Researcher: The target is a serine/threonine protein kinase from an unclassified Streptomyces, possibly just one domain of it.

Target sequence: MRLRRPASTAAAAVAIAAATALAASPAHAAEQWITFSYESPSGGWGYSTVTTGTSLKQLTCDQGTPDGLRTVSHLTMPNGNVHTLHASQGSGKCIDGSYSPMRGTYTLRVCLRNGAYGTDRHCDQNTFQY

Starting nanobody, numbered sequentially along the chain: QVQLQESGGGSVQPGGSLTLSCAASGYTENIKWMGWFRQAPGKENEGVAAIRWSDGRTTYADSVKGRFTISRDNAKDTVYLRMNSLKPEDTAIYYCASSNYDEERGGYLLYWGQGTQVTVSS

Predicted structure:
Amino acid sequence: MRLRRPASTAAAAVAIAAATALAASPAHAAEQWITFSYESPSGGWGYSTVTTGTSLKQLTCDQGTPDGLRTVSHLTMPNGNVHTLHASQGSGKCIDGSYSPMRGTYTLRVCLRNGAYGTDRHCDQNTFQY
Amino acid sequence: QVQLQESGGGSVQPGGSLTLSCAASGYTENIKWMGWFRQAPGKENEGVAAIRWSDGRTTYADSVKGRFTISRDNAKDTVYLRMNSLKPEDTAIYYCASSNYDEERGGYLLYWGQGTQVTVSS
Repeated sequence: MRLRRPASTAAAAVAIAAATALAASPAHAAEQWITFSYESPSGGWGYSTVTTGTSLKQLTCDQGTPDGLRTVSHLTMPNGNVHTLHASQGSGKCIDGSYSPMRGTYTLRVCLRNGAYGTDRHCDQNTFQY
Repeated sequence: QVQLQESGGGSVQPGGSLTLSCAASGYTENIKWMGWFRQAPGKENEGVAAIRWSDGRTTYADSVKGRFTISRDNAKDTVYLRMNSLKPEDTAIYYCASSNYDEERGGYLLYWGQGTQVTVSS
């Protein structure tokens, strides 16, 4: 899942013009929530966003000094399901997932981890309503 | 409820410098982060630099470390991106972003500016 440009009607208009679509779908402002990890001692960090729309999109990106850590996000859905993404392809690389949206309370937690089975470190989280 | 206005974009030759600024207005209480993202033609958005409002800690994409500096002016709710040693690969639309607590929705929403073009051409 990509970061959405905020209510960029110019970008949306370009996409619509390319498709020549006259779809009557209402354009509502997509809401985005973000969580950053804290920086590791070696300078690694990461972030994740959740973007609303016709699907719920979770984007997770590893950033900062390459230090062997991956960025891991945990999106807890209102029904208790947790979607975990690992951005493990190196600094500046991202991974995404898409899900059916639901109304309720979400928690988006972002951590750094050494390896797929390591302990979550340097975590922060964002609890929000949708 | 929060509006972000970028300025300072333009065209420069490789090795040149530019400084972007972004002023936040409207309901600017409870900023957690402000920062910059960019989108180059045909590429995904990427985070460039961010500054945490509470303590001024900064983070940078590896590709800009040592060349770009993010700074802030708390009194003006403004963030700056000083870009030195610019390369053609830095050509992109640069978007200011802020993470602000929203009492009605709960949590930290991500707000975007409209973007400013930076072009580095040889």

Modeller: Every structure and outcome here is a computer prediction, unconfirmed by experiment.

Researcher: Does L109->D, in the binder's CDR3 loop, reduce its affinity for the target?

Modeller: Yes, predicted affinity drops sharply. The leucine rests against target W33, whereas with aspartate the binder has no reliably predicted placement. A short, charged side chain is probably a poor partner for that broad aromatic ring. L109 stays.

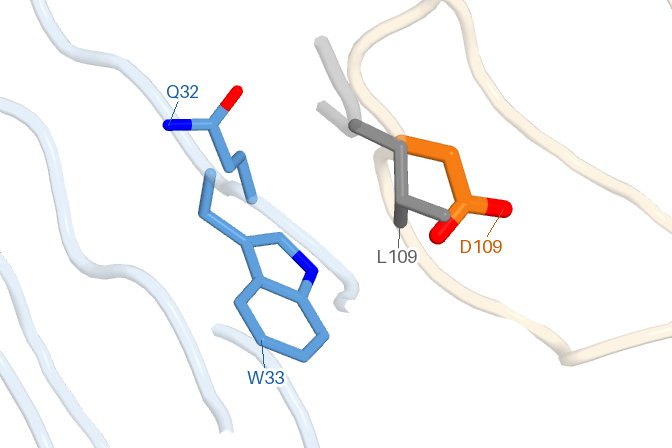
L109->D overlaid on the earlier pose near target Q32 and W33, with the old side chain gray, the new one orange and target residues blue. Dashes in these pictures mark polar contacts in a single prediction; the description keeps to bonds found in a majority of the models.

Researcher: With R52->E in CDR2, would the binder hold the target more firmly?

Modeller: Yes, more firmly in the prediction. Arginine lies against target Y38, while glutamate only grazes it. The binder shifts, bringing its R57 against Y38, its own W33 against target I34, and its G47 backbone into a hydrogen bond with target Q63. Binder K65 loses its hydrogen bond to target T65. The benefit may come from this rearrangement, and the candidate becomes the best design so far.

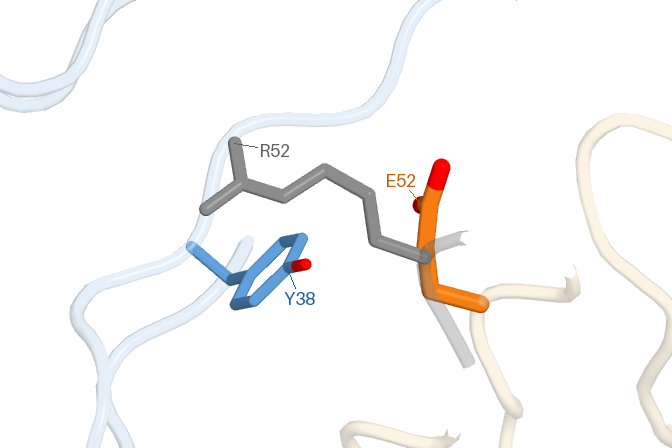
R52->E beside target Y38.

Researcher: Would G107->M in CDR3 make the binder better?

Modeller: Probably not; it looks far worse. The glycine sits lightly against target W33, N126, T127 and F128, and methionine leaves the binding arrangement uncertain. The loop may need glycine's small size or backbone flexibility here, so G107 remains.

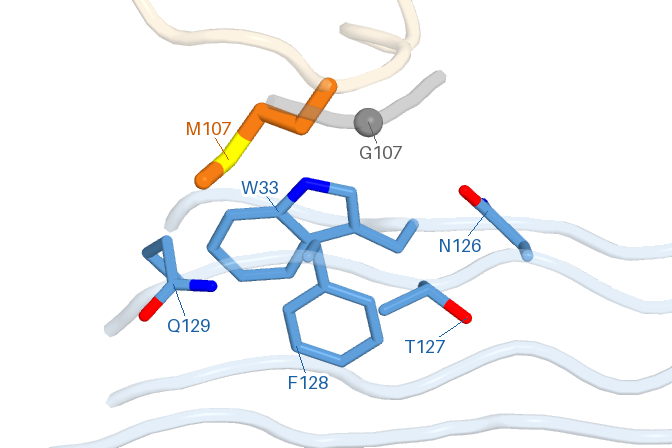
G107->M overlaid on the earlier pose, with target W33 and N126 through Q129.

Researcher: Do Y108->K and Y111->H, together in CDR3, reduce affinity?

Modeller: No, predicted affinity seems steady. Like tyrosine, K108 lies against target N126 and hydrogen bonds to it through the backbone, which may explain the tolerance. It adds a backbone bond with target I34, while neither residue at binder position 111 makes a lasting contact. Binder R105 gains contact with target W33, but binder K32 loses its salt bridge to target D124. Neither mutation is kept.

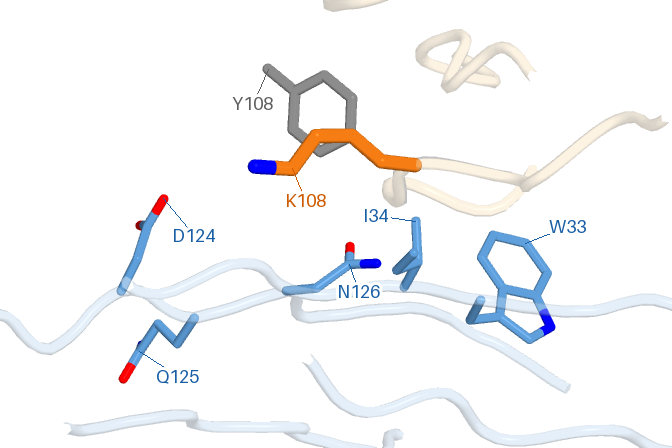
Y108->K near target W33, I34, D124 and N126.

Researcher: Would L110->Y in CDR3 give the binder a firmer hold?

Modeller: No, the modelled hold is much weaker. Both side chains sit against target Q32 and I34, and the backbone hydrogen bond to Q32 survives. The shifted binder even adds contacts elsewhere, so the contacts don't explain the loss. The larger ring may fit less comfortably, and leucine stays.

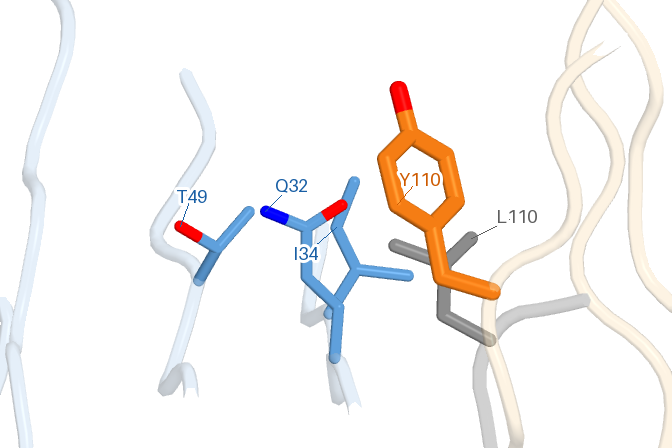
L110->Y with target Q32, I34 and T49.

Researcher: Would G106->F, also in CDR3, improve the binder?

Modeller: Probably not; the prediction looks worse. Glycine brushes target T127 and F128, and phenylalanine merely extends that light contact to Q129 as the binder shifts. The ring finds no substantial packing and may restrict the loop's shape. G106 is retained.

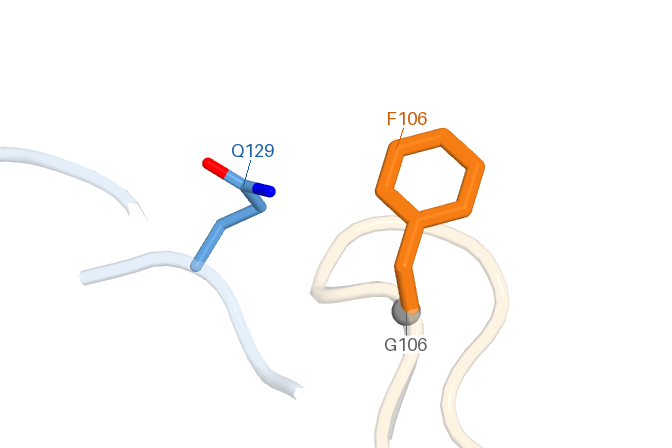
G106->F beside target Q129.

Researcher: Does L109->K in CDR3 lower affinity?

Modeller: No, computed affinity increases. Lysine preserves the contact with target W33 and adds both packing and a salt bridge with target E31. Its long hydrocarbon stem plausibly does leucine's job while its positive tip reaches the acid. Binder R105 also settles against target W33. K109 joins E52 in the best design so far.

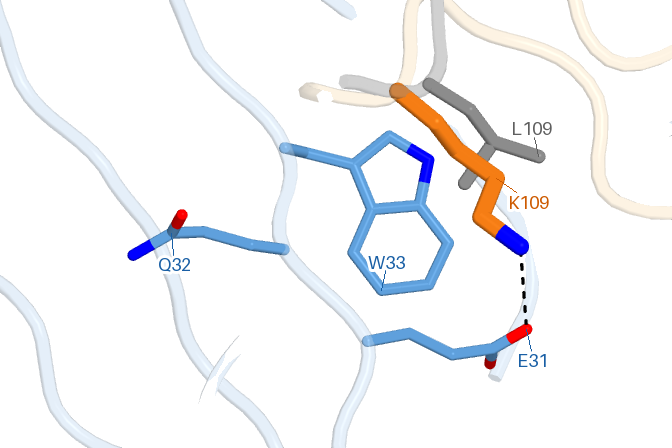
L109->K with target E31, Q32 and W33.

Researcher: With K109->E at that same position, would the binder hold on more firmly?

Modeller: No, less firmly, according to the prediction. Glutamate still lies against target W33 and also meets A30, but the salt bridge to target E31 disappears. Binder D62 loses contact with target T65 too. Putting a negative charge near E31 is a likely cost, so lysine stays.

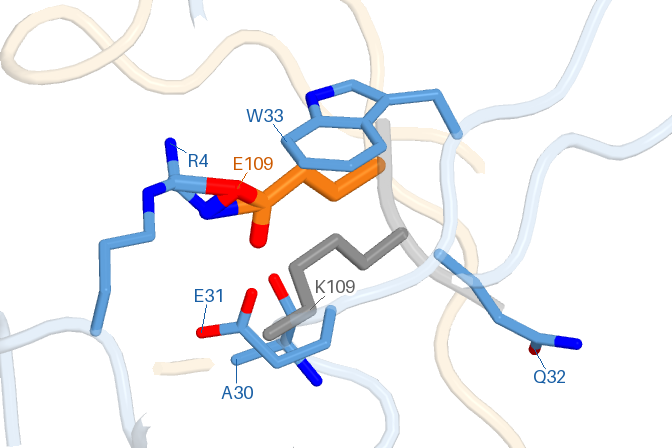
K109->E near target A30, E31 and W33.

Researcher: Would N30->G in CDR1 together with E103->P in CDR3 make a better binder?

Modeller: Probably not; it looks unchanged. The pose moves, but neither position touches the target consistently before or after. That may be why even mutations that alter backbone flexibility make little difference. Neither is carried forward.

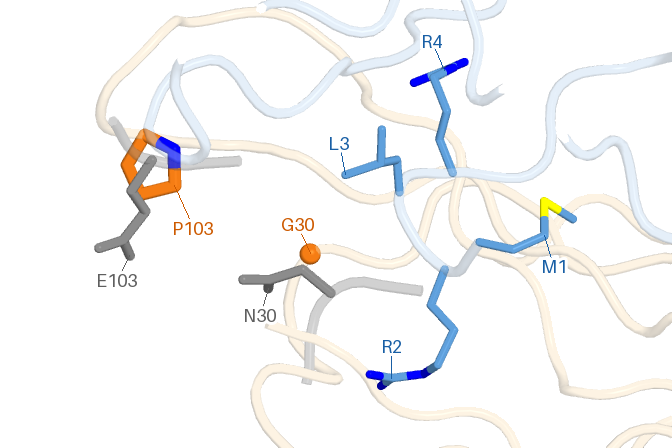
N30->G and E103->P, with target M1 through R4.

Researcher: Does Y101->N in CDR3 cost any affinity?

Modeller: No, modelled affinity stays about level. Neither the aromatic ring nor the smaller amide has a stable partner on the target. A shift brings binder T59 against target Y38 without a clear benefit, and Y101 remains.

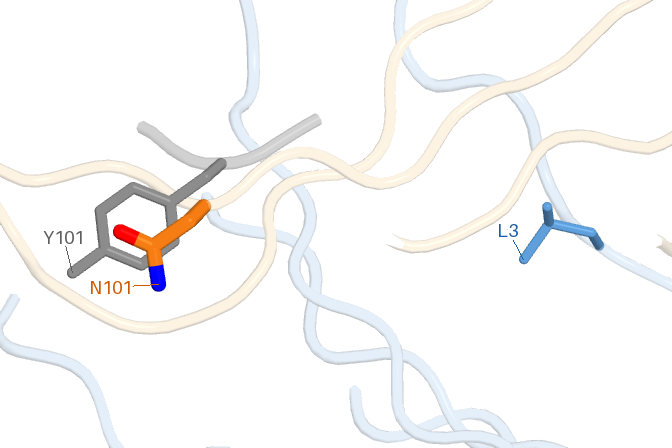
Y101->N with target L3.

Researcher: Would the CDR3 pair Y108->L and L110->E tighten the binder's hold?

Modeller: No, the expected hold is far weaker. Beforehand, binder Y108 makes a backbone hydrogen bond to target N126, and binder L110 bonds to the target's Q32 backbone while nestling against Q32 and I34. Afterwards, no dependable pose emerges. A charge beside hydrophobic I34 could be costly, but this candidate cannot separate the two mutations. Both are dropped.

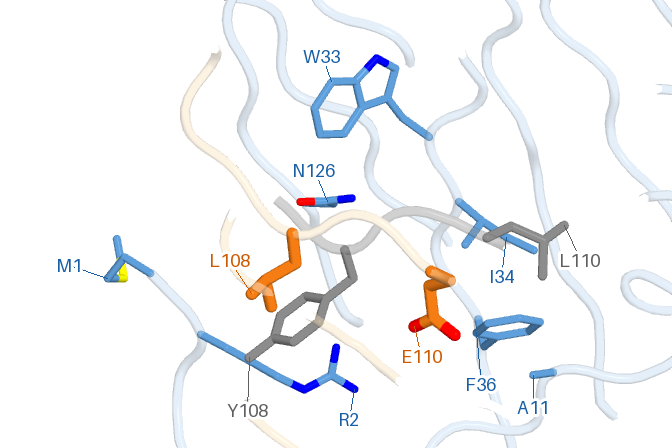
Y108->L and L110->E, with target residues including W33, I34, F36 and N126.

Researcher: Would K109->N in CDR3 make the binder better?

Modeller: Probably not; it looks much worse. Asparagine touches target W33 and hydrogen bonds to the target's Q32 backbone, but gives up the packing and salt bridge with E31. Since glutamate is less damaging here despite its charge, length seems to matter too: short polar side chains may cover W33 poorly. K109 stays.

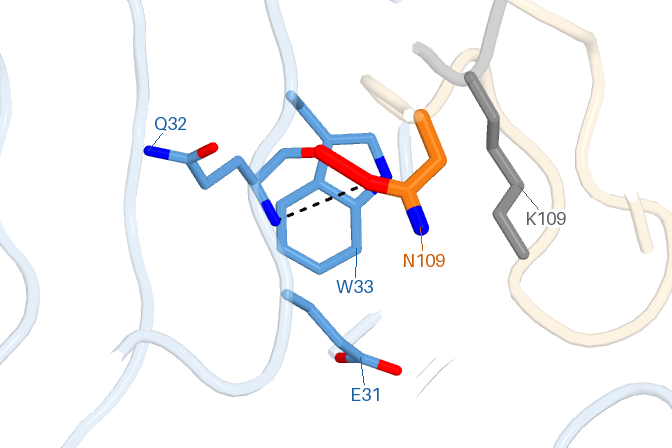
K109->N with target E31, Q32 and W33.

Researcher: Does Y27->R in CDR1 reduce affinity?

Modeller: No, predicted affinity is about the same. Neither residue engages the target steadily. Elsewhere, binder E44 forms a salt bridge with target R2 and binder Y95 meets target R5, but these contacts near the target's N-terminus bring no evident gain. The mutation is not kept.

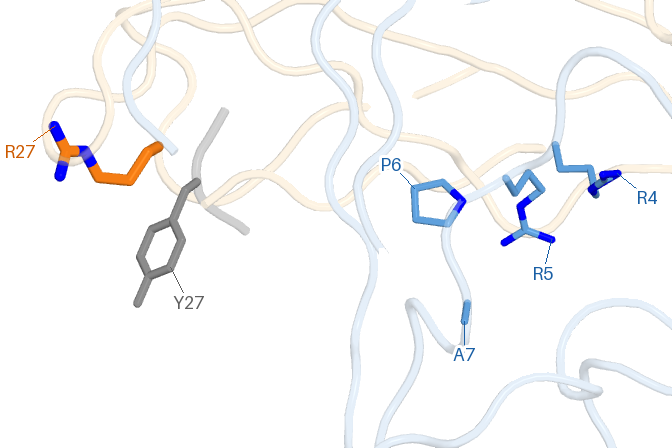
Y27->R with target R4 through A7.

Researcher: With Y27->N instead, would the binder hold more firmly?

Modeller: No, about as firmly as before in the prediction. The pose shifts, but asparagine also finds no lasting contact, suggesting that this position contributes little to the interface. The best design so far keeps Y27.

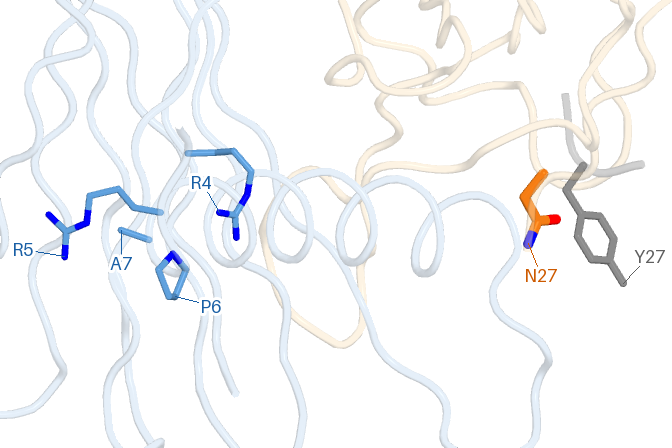
Y27->N with target R4 through A7.

Researcher: Would A50->F and T59->I, together in CDR2, improve the binder?

Modeller: Probably, yes, and by a large predicted margin. Alanine hardly reaches target F36, whereas phenylalanine presses against both F36 and W45. Threonine contacts target W45, whereas isoleucine spans F36, Y38 and W45. Larger hydrophobic side chains seem to cover this aromatic patch more fully, though neither mutation can be credited alone.

As the pose adjusts, binder Q39, E44 and Y95 gain contacts with target M1, R2 and R5, respectively, while hydrogen bonds to target Q63 and T65 are lost. Both mutations enter the best design so far.

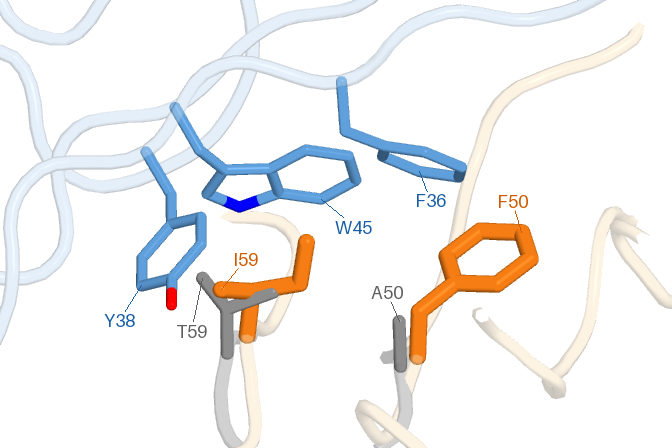
A50->F and T59->I with target F36, Y38 and W45.

Researcher: Do K109->G and L110->N, together in CDR3, reduce affinity?

Modeller: Yes, computed affinity falls steeply. Glycine loses lysine's contacts with target E31 and W33. Asparagine lacks leucine's backbone pairing with target Q32, instead lying against target W33 and I34 and hydrogen bonding to N126 and the I34 backbone. The binder's framework also loses contacts with target M1 and L3. The new contacts apparently cannot replace the old arrangement, although each mutation's share is unclear. Neither is kept.

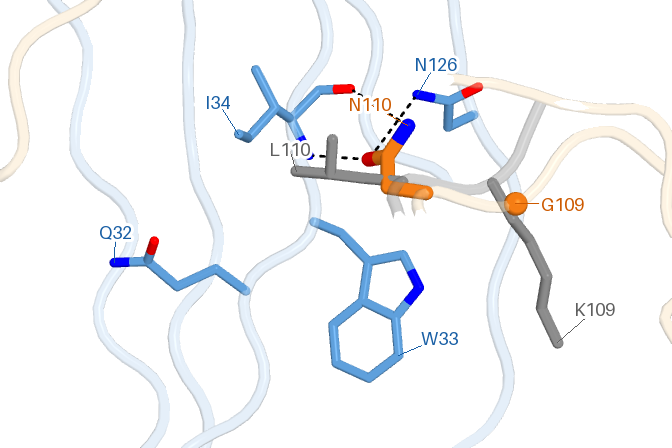
K109->G and L110->N, with the earlier binder overlaid on the new pose near target Q32, W33, I34 and N126.

Researcher: With R105->S and K109->L in CDR3, would the binder grip more firmly?

Modeller: No, it is predicted to grip less firmly. Binder R105 and K109 both form salt bridges with target E31, and both bridges vanish, as do framework contacts with target M1, R2 and L3. Both new residues still touch target W33. Serine also hydrogen bonds to it, keeps the backbone bond with target Q129 and removes a positive charge close to target R103, but that seems insufficient compensation. Leucine already does less well than lysine at 109, so serine's own effect is uncertain. The pair is dropped.

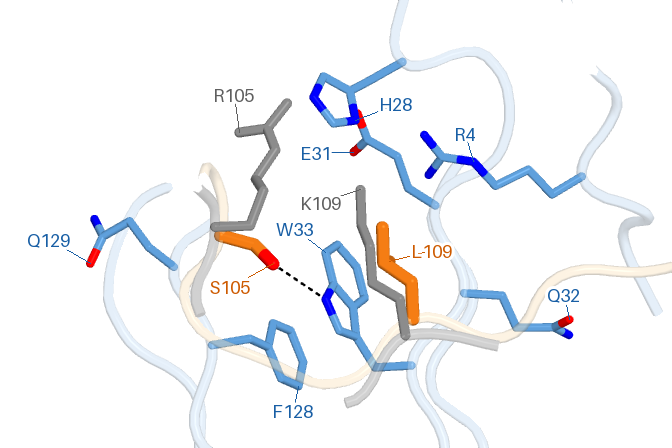
R105->S and K109->L near target E31, W33, F128 and Q129.

Researcher: Which design is best overall?

Modeller: The one carrying A50->F, R52->E, T59->I and L109->K. It is predicted to be far better than the start, with a confidently modelled interface.

Final sequence: QVQLQESGGGSVQPGGSLTLSCAASGYTENIKWMGWFRQAPGKENEGVAFIEWSDGRTIYADSVKGRFTISRDNAKDTVYLRMNSLKPEDTAIYYCASSNYDEERGGYKLYWGQGTQVTVSS

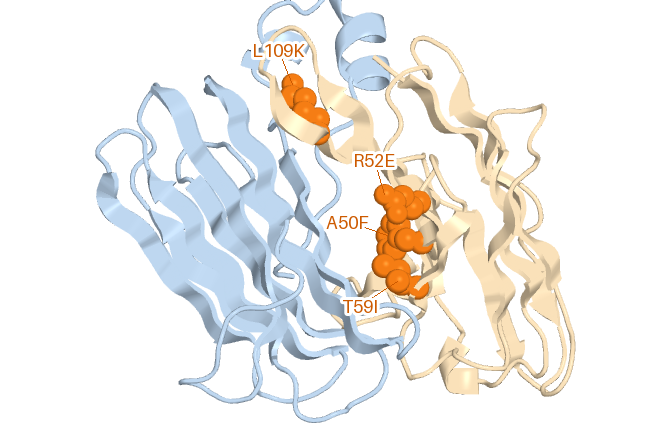
The whole final complex, with the target pale blue, the binder pale orange and side chains that differ from the start as orange spheres.

Researcher: What does this target want from a binder?

Modeller: The predictions favor hydrophobic coverage of target F36, Y38 and W45, supplied by binder F50 and I59 alongside the binder's W33. Nearby, they prefer glutamate to arginine at binder position 52, where it hydrogen bonds to target Y38 in the final complex.

They also favor a CDR3 that makes backbone hydrogen bonds with target Q32, I34, T127 and Q129. Binder position 109 does best with a long, positive side chain that reaches both target W33 and E31, and position 110 with leucine against target Q32 and I34. Around these, binder K32 and R105 form salt bridges with target D124 and E31, respectively, and framework residues including F37, E44 and W112 meet the target's N-terminus, though their individual contributions are untested.

The predictions argue against bulky replacements for binder G106 and G107, acidic or short polar residues at 109, and tyrosine at 110. Polar residues at 110 also look unfavorable, although they appear only in paired mutations. The changes tried at binder positions 27, 30, 101, 103 and 111, which lack steady target contacts, offer no clear predicted gain.